# Designing a minibinder for a fibronectin domain of receptor-type tyrosine-protein phosphatase beta

How can a small helical protein grip a surface made mostly of polar side chains? This site, formed by beta strands and a loop, sets a few hydrophobic groups among glutamines, lysines and other residues that water already solvates well. A binder has to compensate for the water it displaces.

The target is a fibronectin type-III domain of human receptor-type tyrosine-protein phosphatase beta: AVKNIHISPNGATDSLTVNWTPGGGDVDSYTVSAFRHSQKVDSQTIPKHVFEHTFHRLEAGEQYQIMIASVSGSLKNQINVVGRTVPASVQGV

The starting design is a 91-residue minibinder: SYDPVSPEYRRQLFDALLEFAAALERRIAAGDPNAARIRGLLAQTRRAAENIRRGGESGEIVNNIPNIYAVADAIDPAIDREFNRIVARHQ

Here is the predicted structure of the unmutated complex.
């Protein structure tokens, strides 16, 4: 599995950036996925020498589960982490 | 809401997992070439549903779901998409 996982909205209401370092062994690619309320809302295959991905068009102030899977042939090893987008501005009405 | 694993969400997810388990059983009965791997996913799905029935911890309940998706996708992307459709219907 990957390690040193960091998730940051970095002030964003509609995106989350995740980065990691490789665990061990050979990796052909990574699969990164975002889930909201248990529904998979995005998934991407990431080249083996890339260790960062930004999910876009997310809902503000929402909790997402992020899965990072290391893929080698037919084998996968994954880890799940939680991130939150920044809430939308409080409306002063 | 502040609690992502409300009683209503637990019920919705439990129902989705049971529906998915039934779908996996139908694939096995129909002779899917991946039946052995699908039996493993079926067991995993049933364990996730049982964890909800027993009042399992919210974190464990929520974390089981991405793992089911990962196994489904590794077997057959169509199974992964079917699970996602089932989950969406129960929202």
């Amino acid at each position: 599995a990957v390690k040193n996982i960091h998730i940051s909205p970095n002030g964003a209401t509609d995106s989350l950036t995740v980065n990691w370092t490789p665990g061990g062994g050979d990796v052909d690619s990574y699969t990164v996925s975002a889930f909201r309320h248990s529904q998979k809302v995005d998934s991407q295959t990431i080249p083996k020498h890339v260790f960062e991905h930004t999910f876009h068009r997310l809902e503000a102030g929402e909790q997402y589960q992020i899965m990072i899977a290391s893929v080698s042939g037919s084998l996968k090893n994954q880890i799940n982490v939680v991130g939150r987008t920044v809430p939308a501005s409080v409306q002063g009405v | 809401s502040y609690d992502p694993v409300s009683p209503e969400y637990r019920r919705q997810l439990f129902d989705a997992l049971l529906e998915f388990a039934a779908a996996l059983e139908r694939r096995i009965a129909a002779g899917d070439p991946n039946a052995a791997r699908i039996r493993g996913l079926l067991a995993q799905t049933r364990r996730a549903a049982e964890n909800i029935r027993r009042g399992g911890e919210s974190g464990e309940i929520v974390n089981n779901i991405p793992n089911i998706y990962a196994v489904a996708d590794a077997i057959d992307p169509a199974i992964d998409r079917e699970f996602n459709r089932i989950v969406a219907r129960h929202q």

At the outset, binder helix 3 lies across target F35, Q65, M67 and N80. Helix 4 runs past target S38, Q39 and K40, and helix 1 meets the target loop at H37 and S38.

All structures and outcomes here are computed rather than measured, with each effect obtained by comparing predicted interfaces. Every round makes one or more substitutions in the baseline, meaning the best design so far.

## Round 1: P4S/L13T/Y69M

Binder P4, in the N-terminal loop, has no steady contact, and L13 in helix 1 only grazes target S38. Y69 in helix 3 rests against target F35 and K40 and hydrogen-bonds to the backbone of S38 and K40.

For this variant, the predicted binding affinity declines sharply. No reliable bound arrangement emerges. Losing the tyrosine ring is a plausible cause, but the three substitutions cannot be separated.

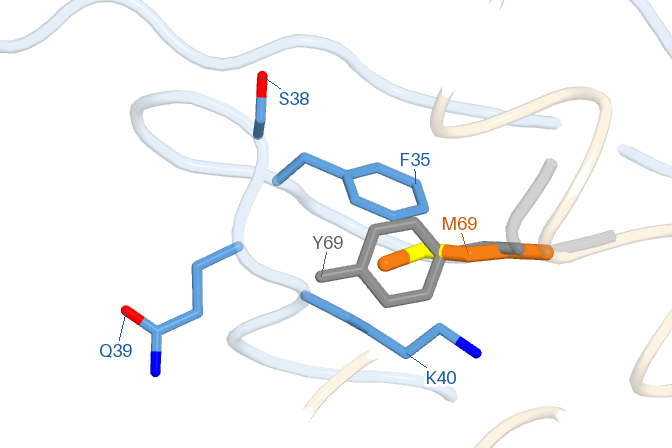
Y69M is shown with the old side chain in gray, the new one in orange, and target F35, S38, Q39 and K40 in blue. These views use one predicted model apiece and draw its polar contacts as dashes; some don't hold up in repeat predictions, and the text doesn't count them.

## Round 2: P4L/P66A/D73N

Binder P4 changes along with two helix 3 residues: P66, which touches target F35, Q65 and N80, and D73, which forms a salt bridge with target K76.

Let's talk about this trio. It doesn't appreciably change predicted binding, so the baseline stays. L4 reaches target Q63 and V82, while A66 keeps only target F35 and N73 has no steady partner. The gains and losses may cancel.

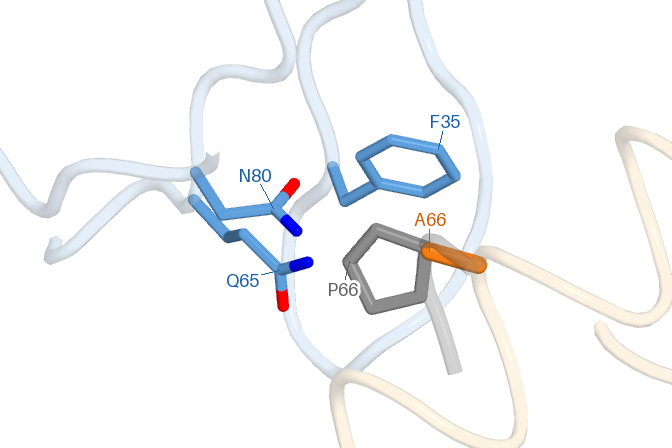
P66A is shown beside target F35, Q65 and N80.

## Round 3: I65M/P66I/N84D

In binder helix 3, I65 leans on target S38 and P66 on target F35, Q65 and N80. N84, in helix 4, touches target K40 and hydrogen-bonds to its backbone.

The binder bearing these substitutions is predicted to stick far worse than the baseline. It cannot be placed with confidence. A beta-branched residue may fit poorly at 66, or aspartate may fail at 84 because its side chain cannot donate a hydrogen bond.

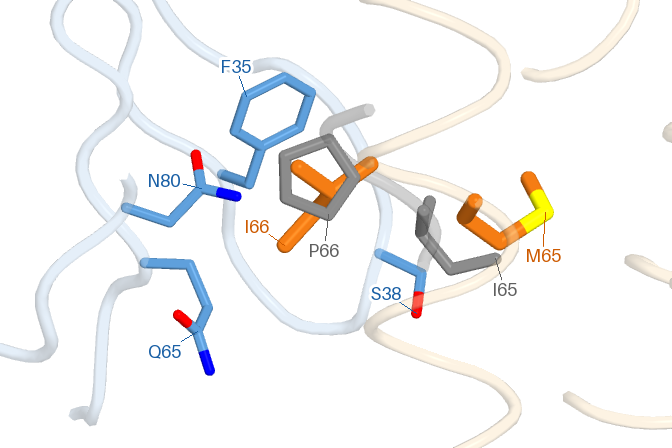
P66I and I65M appear with target F35, S38, Q65 and N80.

## Round 4: I65M

Binder I65, resting on target S38, now changes alone. Here is the call for I65M: predicted binding is flat, and the substitution is not kept.

M65 makes the same contact, and binder Y9 gains a hydrogen bond to the backbone of target H37. Another sizeable hydrophobic side chain evidently serves here, so I65M alone does not account for round 3.

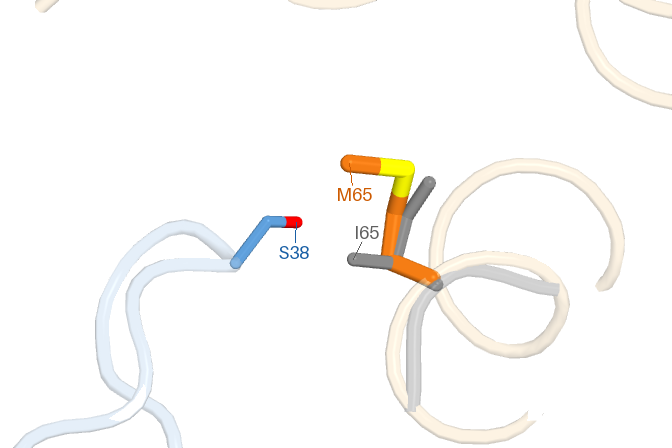
I65M is shown next to target S38.

## Round 5: Y69H

Binder Y69 lies against target F35 and K40 and bonds to the backbone of S38 and K40. Predicted binding under Y69H is preserved, and the baseline stands.

H69 retains the packing and the bond to target S38 but loses the bond to K40. The salt bridge from binder D73 to target K76 also goes. A smaller aromatic ring appears able to do much of tyrosine's work.

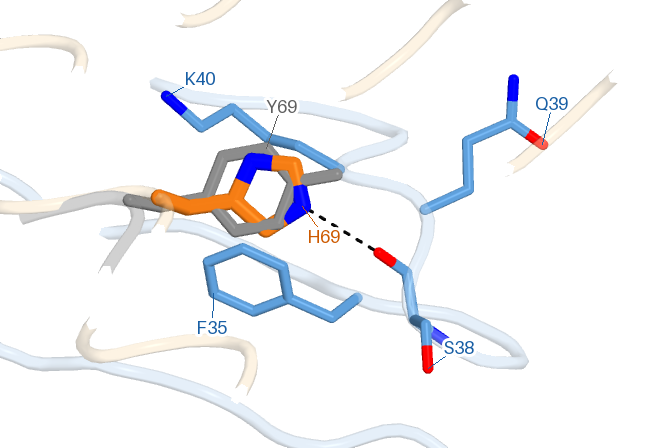
Y69H appears among target F35, S38, Q39 and K40.

## Round 6: Y69W

The same binder tyrosine, beside target F35 and K40, becomes tryptophan. Scoring Y69W suggests much poorer predicted binding.

There is no trustworthy pose to inspect. Since histidine is tolerated, a reasonable inference is that the fused rings are too bulky for this space.

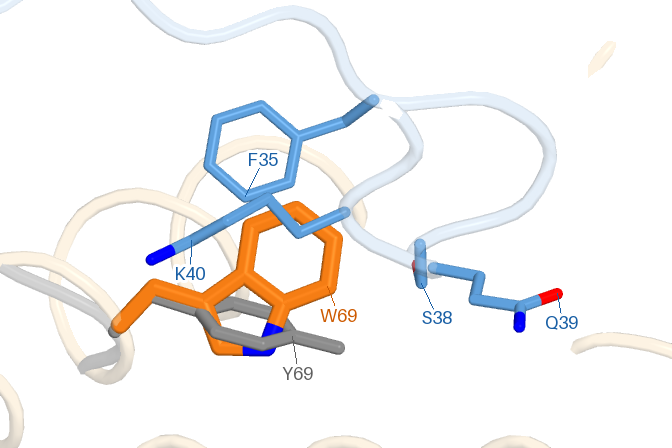
Y69W is laid onto the earlier design's pose, with target F35, S38, Q39 and K40.

## Round 7: A74Q

Binder A74, in helix 3, makes no lasting contact with the target. For the A74Q variant, the computed affinity holds steady, and alanine stays.

The longer glutamine reaches target K76. A contact between two flexible polar side chains probably gains little over leaving both in water.

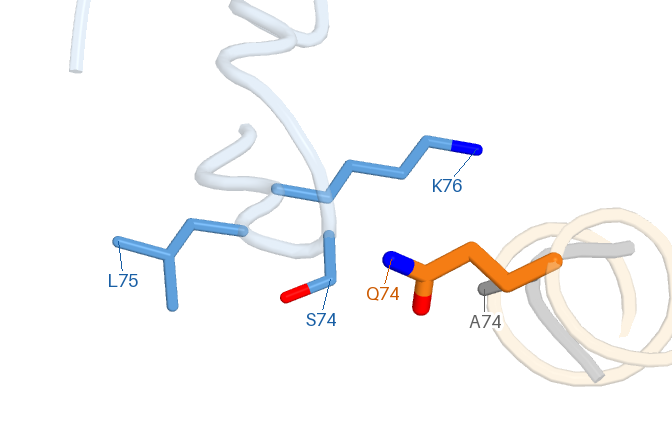
A74Q is shown near target S74, L75 and K76.

## Round 8: P66D/A70Q/Q91K

In binder helix 3, P66 contacts target F35, Q65 and N80, and A70 contacts target M67. The binder's last residue, Q91, hydrogen-bonds to the backbone of target H37.

Let's talk about this combination. It badly hurts predicted binding, leaving no dependable pose. Placing a charge and an amide against target F35 and M67 could carry a high desolvation cost, although no single substitution can be blamed.

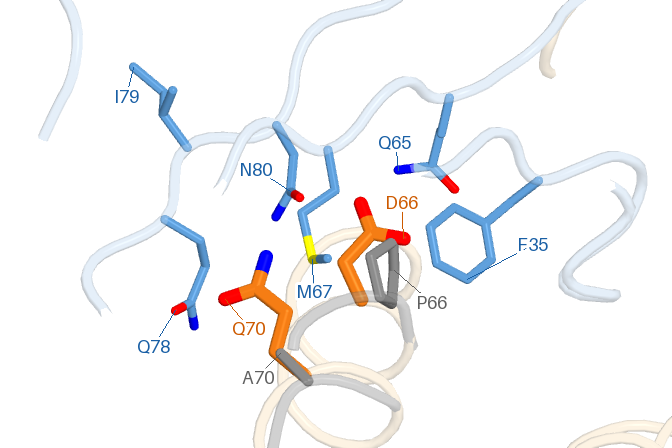
P66D and A70Q are laid onto the earlier design's pose, near target F35, Q65, M67 and N80.

## Round 9: I65S

Binder I65 presses against target S38 from helix 3. The binder bearing I65S is expected to stick far worse than the baseline.

Its position on the target becomes uncertain. Taken with the tolerated methionine, this suggests that position 65 needs hydrophobic bulk, either to cover the target loop or to support the binder's own fold.

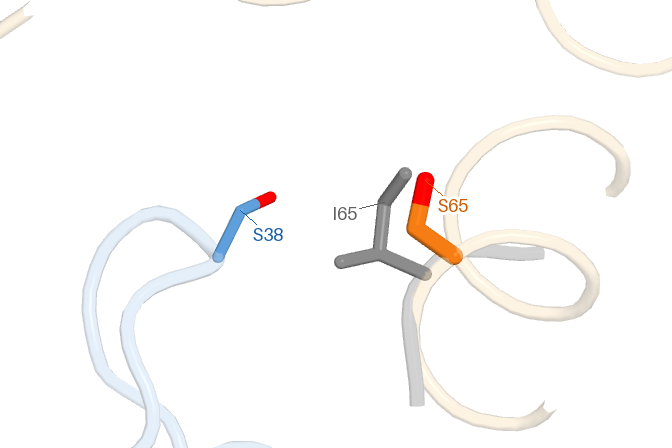
I65S is laid onto the earlier design's pose beside target S38.

## Round 10: P66S

Binder P66, which sits against target F35, Q65 and N80, changes alone. Here is the call for P66S: predicted binding is down, so the starting design remains the baseline.

S66 still touches target F35 and now hydrogen-bonds to Q65 and N80, while binder N67 loses its bond to target N80. The new bonds probably just replace bonds to water and fail to repay the lost nonpolar packing.

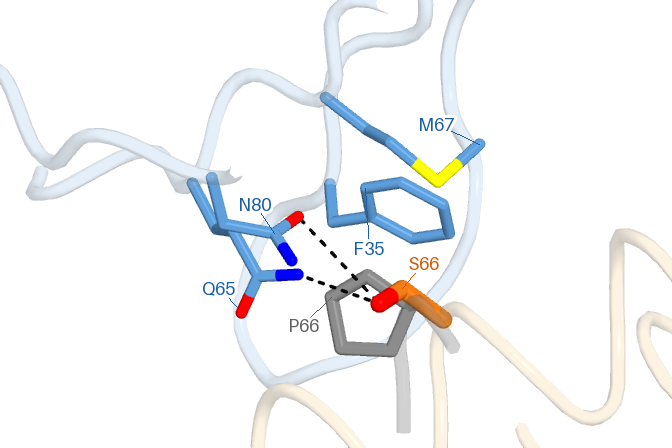
P66S appears with target F35, Q65, M67 and N80.

## Round 11: D3E

Binder D3, in the N-terminal loop, has no regular partner on the target. Modelled binding under D3E is improved, and this variant becomes the baseline.

E3 forms a salt bridge with target R84, and binder Y2 settles onto target V82. The charge is unchanged, so the likely explanation is reach: one extra methylene brings the carboxylate to the arginine and may help anchor the loop.

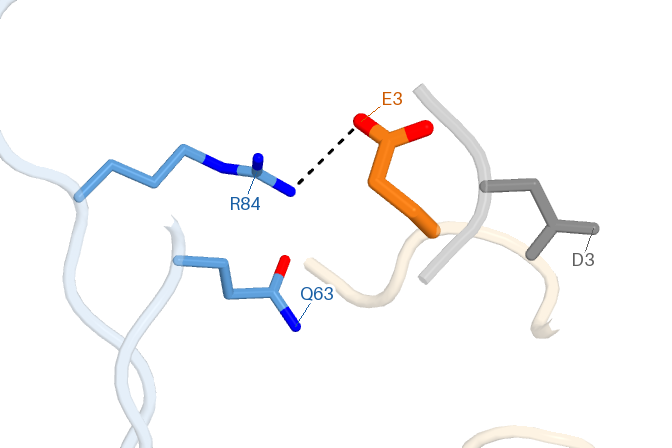
D3E is shown with target Q63 and R84, the old binder laid onto the new pose.

## Round 12: Y9R

Binder Y9, in helix 1, lies against target H37 and hydrogen-bonds to S38. Scoring Y9R suggests better predicted binding, and it joins D3E in the baseline.

R9 hydrogen-bonds to the backbone of target H37. Binder L13 now meets target S38 and binder Q91 bonds to target Q39, though helix 3 gives up some contacts. The benefit may come from this broader resettling as much as from the arginine's own bond.

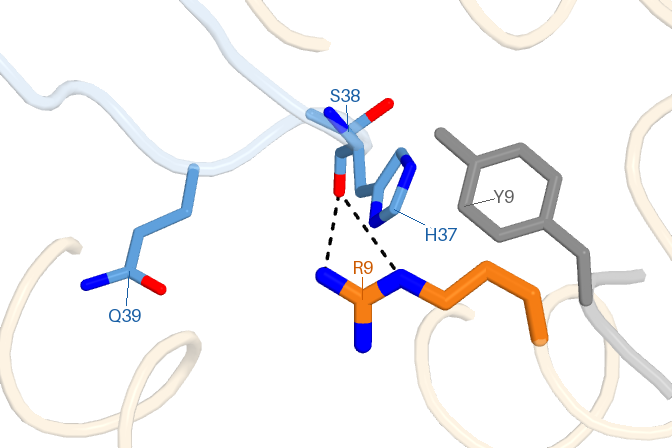
Y9R is shown beside target H37, S38 and Q39.

## Round 13: R9Y/L13M/D73H

In the baseline, binder R9 bonds to the backbone of target H37, L13 touches target S38, and D73 pairs with target K76. For this variant, the predicted affinity declines.

Y9 and M13 both contact target S38, while H73 only brushes target K76. Undoing the previous gain probably contributes. The lost salt bridge may too, although rounds 2 and 5 lose it without a net penalty.

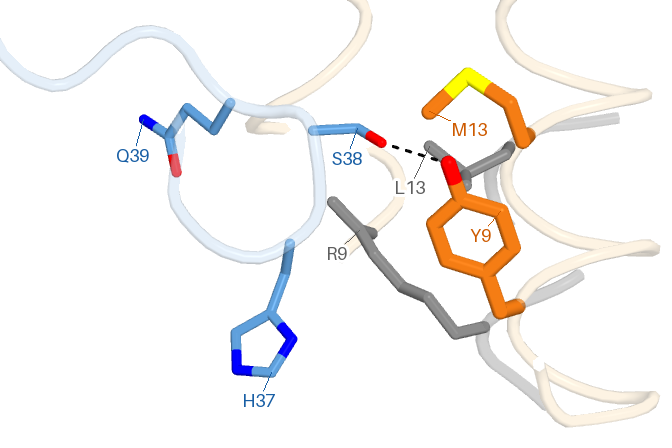
R9Y and L13M appear with target H37, S38 and Q39.

## Round 14: A22P/P66L/I79L

Binder P66 currently touches target F35 and Q65. Neither A22 in helix 1 nor I79 in helix 4 has a steady target contact.

Let's talk about these three. Together they help predicted binding, and all are carried forward.

L66 spans target F35, Q65, M67 and N80, while P22 and L79 stay off the interface. Binder S1 and Y2 gain contacts with target Q63 and Q65 respectively, and helix 3 loses hydrogen bonds to target Q65 and N80. Leucine's broader nonpolar coverage is a plausible explanation, but it is never tested alone, and a proline in helix 1 could reshape the binder.

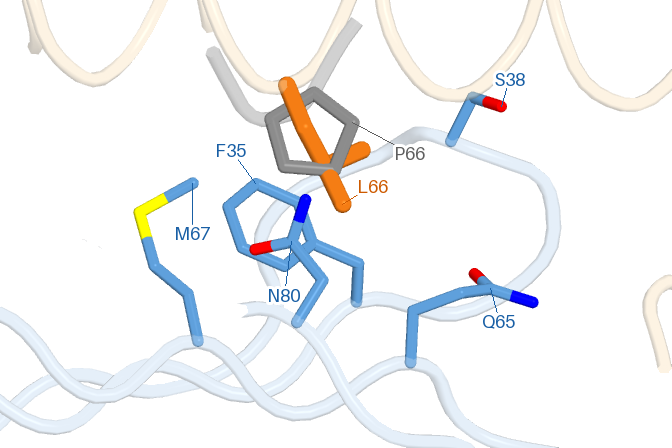
P66L is shown among target F35, S38, Q65, M67 and N80.

## Round 15: Y69W

In the new baseline, binder Y69 still rests on target F35 and K40 and bonds to the K40 backbone. The binder bearing Y69W is predicted to stick far worse than this baseline.

As in round 6, no credible pose is found. The same result in two backgrounds strengthens the inference of a size limit.

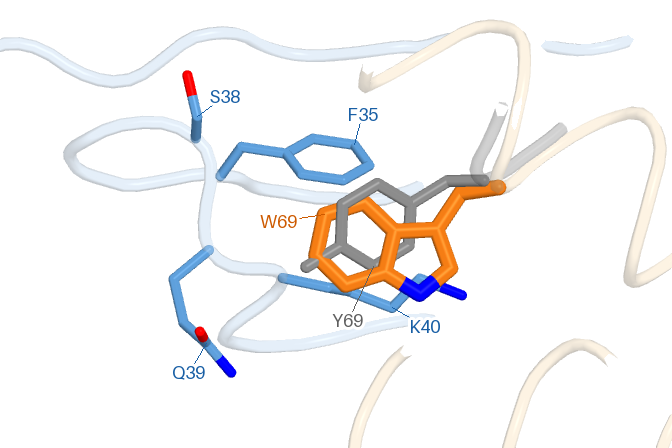
Y69W is shown with target F35, S38, Q39 and K40.

## Round 16: Y2H/L66V/D73P

Binder Y2, in the N-terminal loop, lies on target Q65 and V82. L66 covers target F35, Q65, M67 and N80, and D73 pairs with target K76. Here is the call for this set: predicted binding is far down.

H2 only skims target Q63 and V82, V66 loses target Q65, and P73 cannot form the salt bridge. Binder A70 also leaves target M67. Reduced packing and a proline-distorted helix 3 could each contribute.

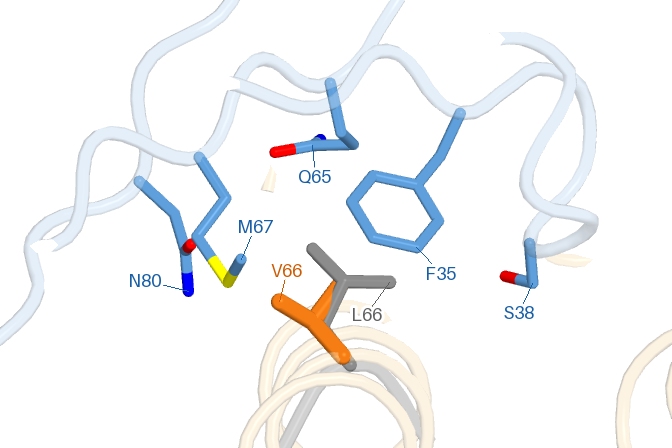
L66V appears with target F35, S38, Q65, M67 and N80.

## Round 17: R9L

Binder R9 now both lies against target H37 and bonds to its backbone. Predicted binding under R9L is preserved, and arginine stays in the baseline.

L9 keeps the packing without the hydrogen bond, and binder Y69 regains its bond to the backbone of target S38. A positive charge at position 9 therefore seems dispensable.

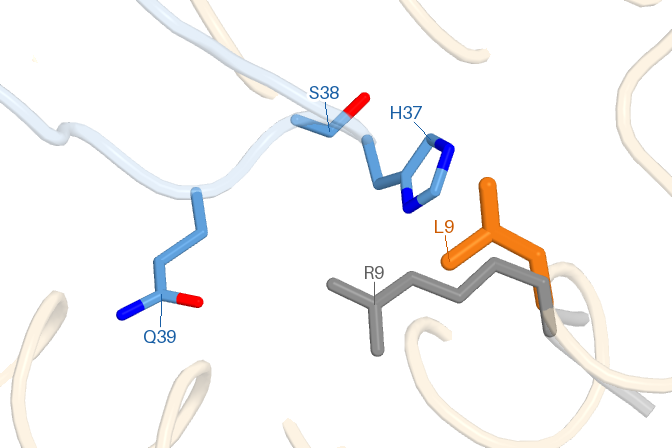
R9L is shown near target H37, S38 and Q39.

## Round 18: Q91N

At the binder's C terminus, Q91 hydrogen-bonds to target Q39. Scoring Q91N suggests essentially unchanged predicted binding, so glutamine is retained.

N91 bonds to the same partner, perhaps because a mobile chain end can accommodate the shorter amide.

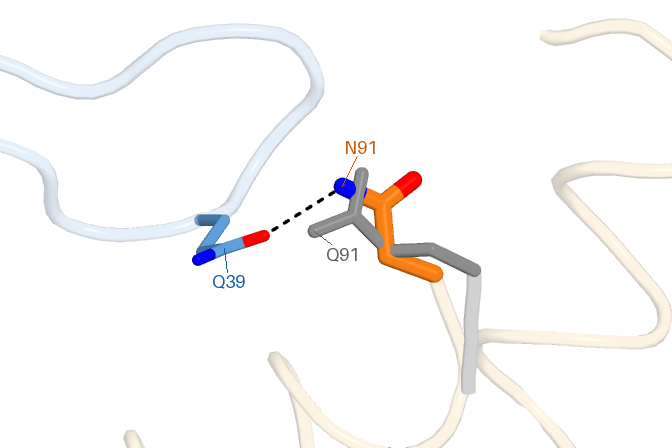
Q91N is shown beside target Q39.

## What this target wants from a binder

The best design carries D3E/Y9R/A22P/P66L/I79L and is predicted to bind far better than the start, with a confidently modelled interface.

Its sequence is: SYEPVSPERRRQLFDALLEFAPALERRIAAGDPNAARIRGLLAQTRRAAENIRRGGESGEIVNNILNIYAVADAIDPALDREFNRIVARHQ

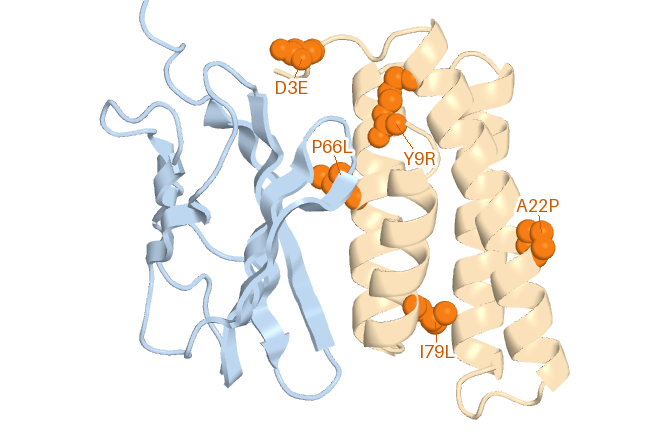
The whole final complex shows the target in pale blue and the binder in pale orange, with side chains that differ from the start as orange spheres.

The predictions favor a largely nonpolar center on binder helix 3. Position 65 suits isoleucine or methionine against target S38, and position 69 suits a single aromatic ring, tyrosine or histidine, against target F35 and K40. The best design places leucine at 66, over target F35 and M67, though its benefit is seen only alongside two other substitutions. Binder A70 adds a small contact with target M67.

Around that center, the predictions favor glutamate at binder position 3, long enough to reach target R84, with binder Y2 lying on target V82. At position 9, beside target H37, arginine outperforms tyrosine, and leucine later does about as well as arginine. Binder D73 pairs with target K76, and binder D80 and N84 hold target K40, but none of these is tested alone. Either amide serves at 91, and glutamine at 74 adds no clear benefit.

The predictions argue against tryptophan at binder position 69 and serine at 65 or 66. Methionine at 69, aspartate or beta-branched residues at 66, and proline at 73 also deserve caution, although they fare badly only in combination with other changes. In these models, extra hydrogen bonds at the center are a poor trade for well-fitted hydrophobic packing.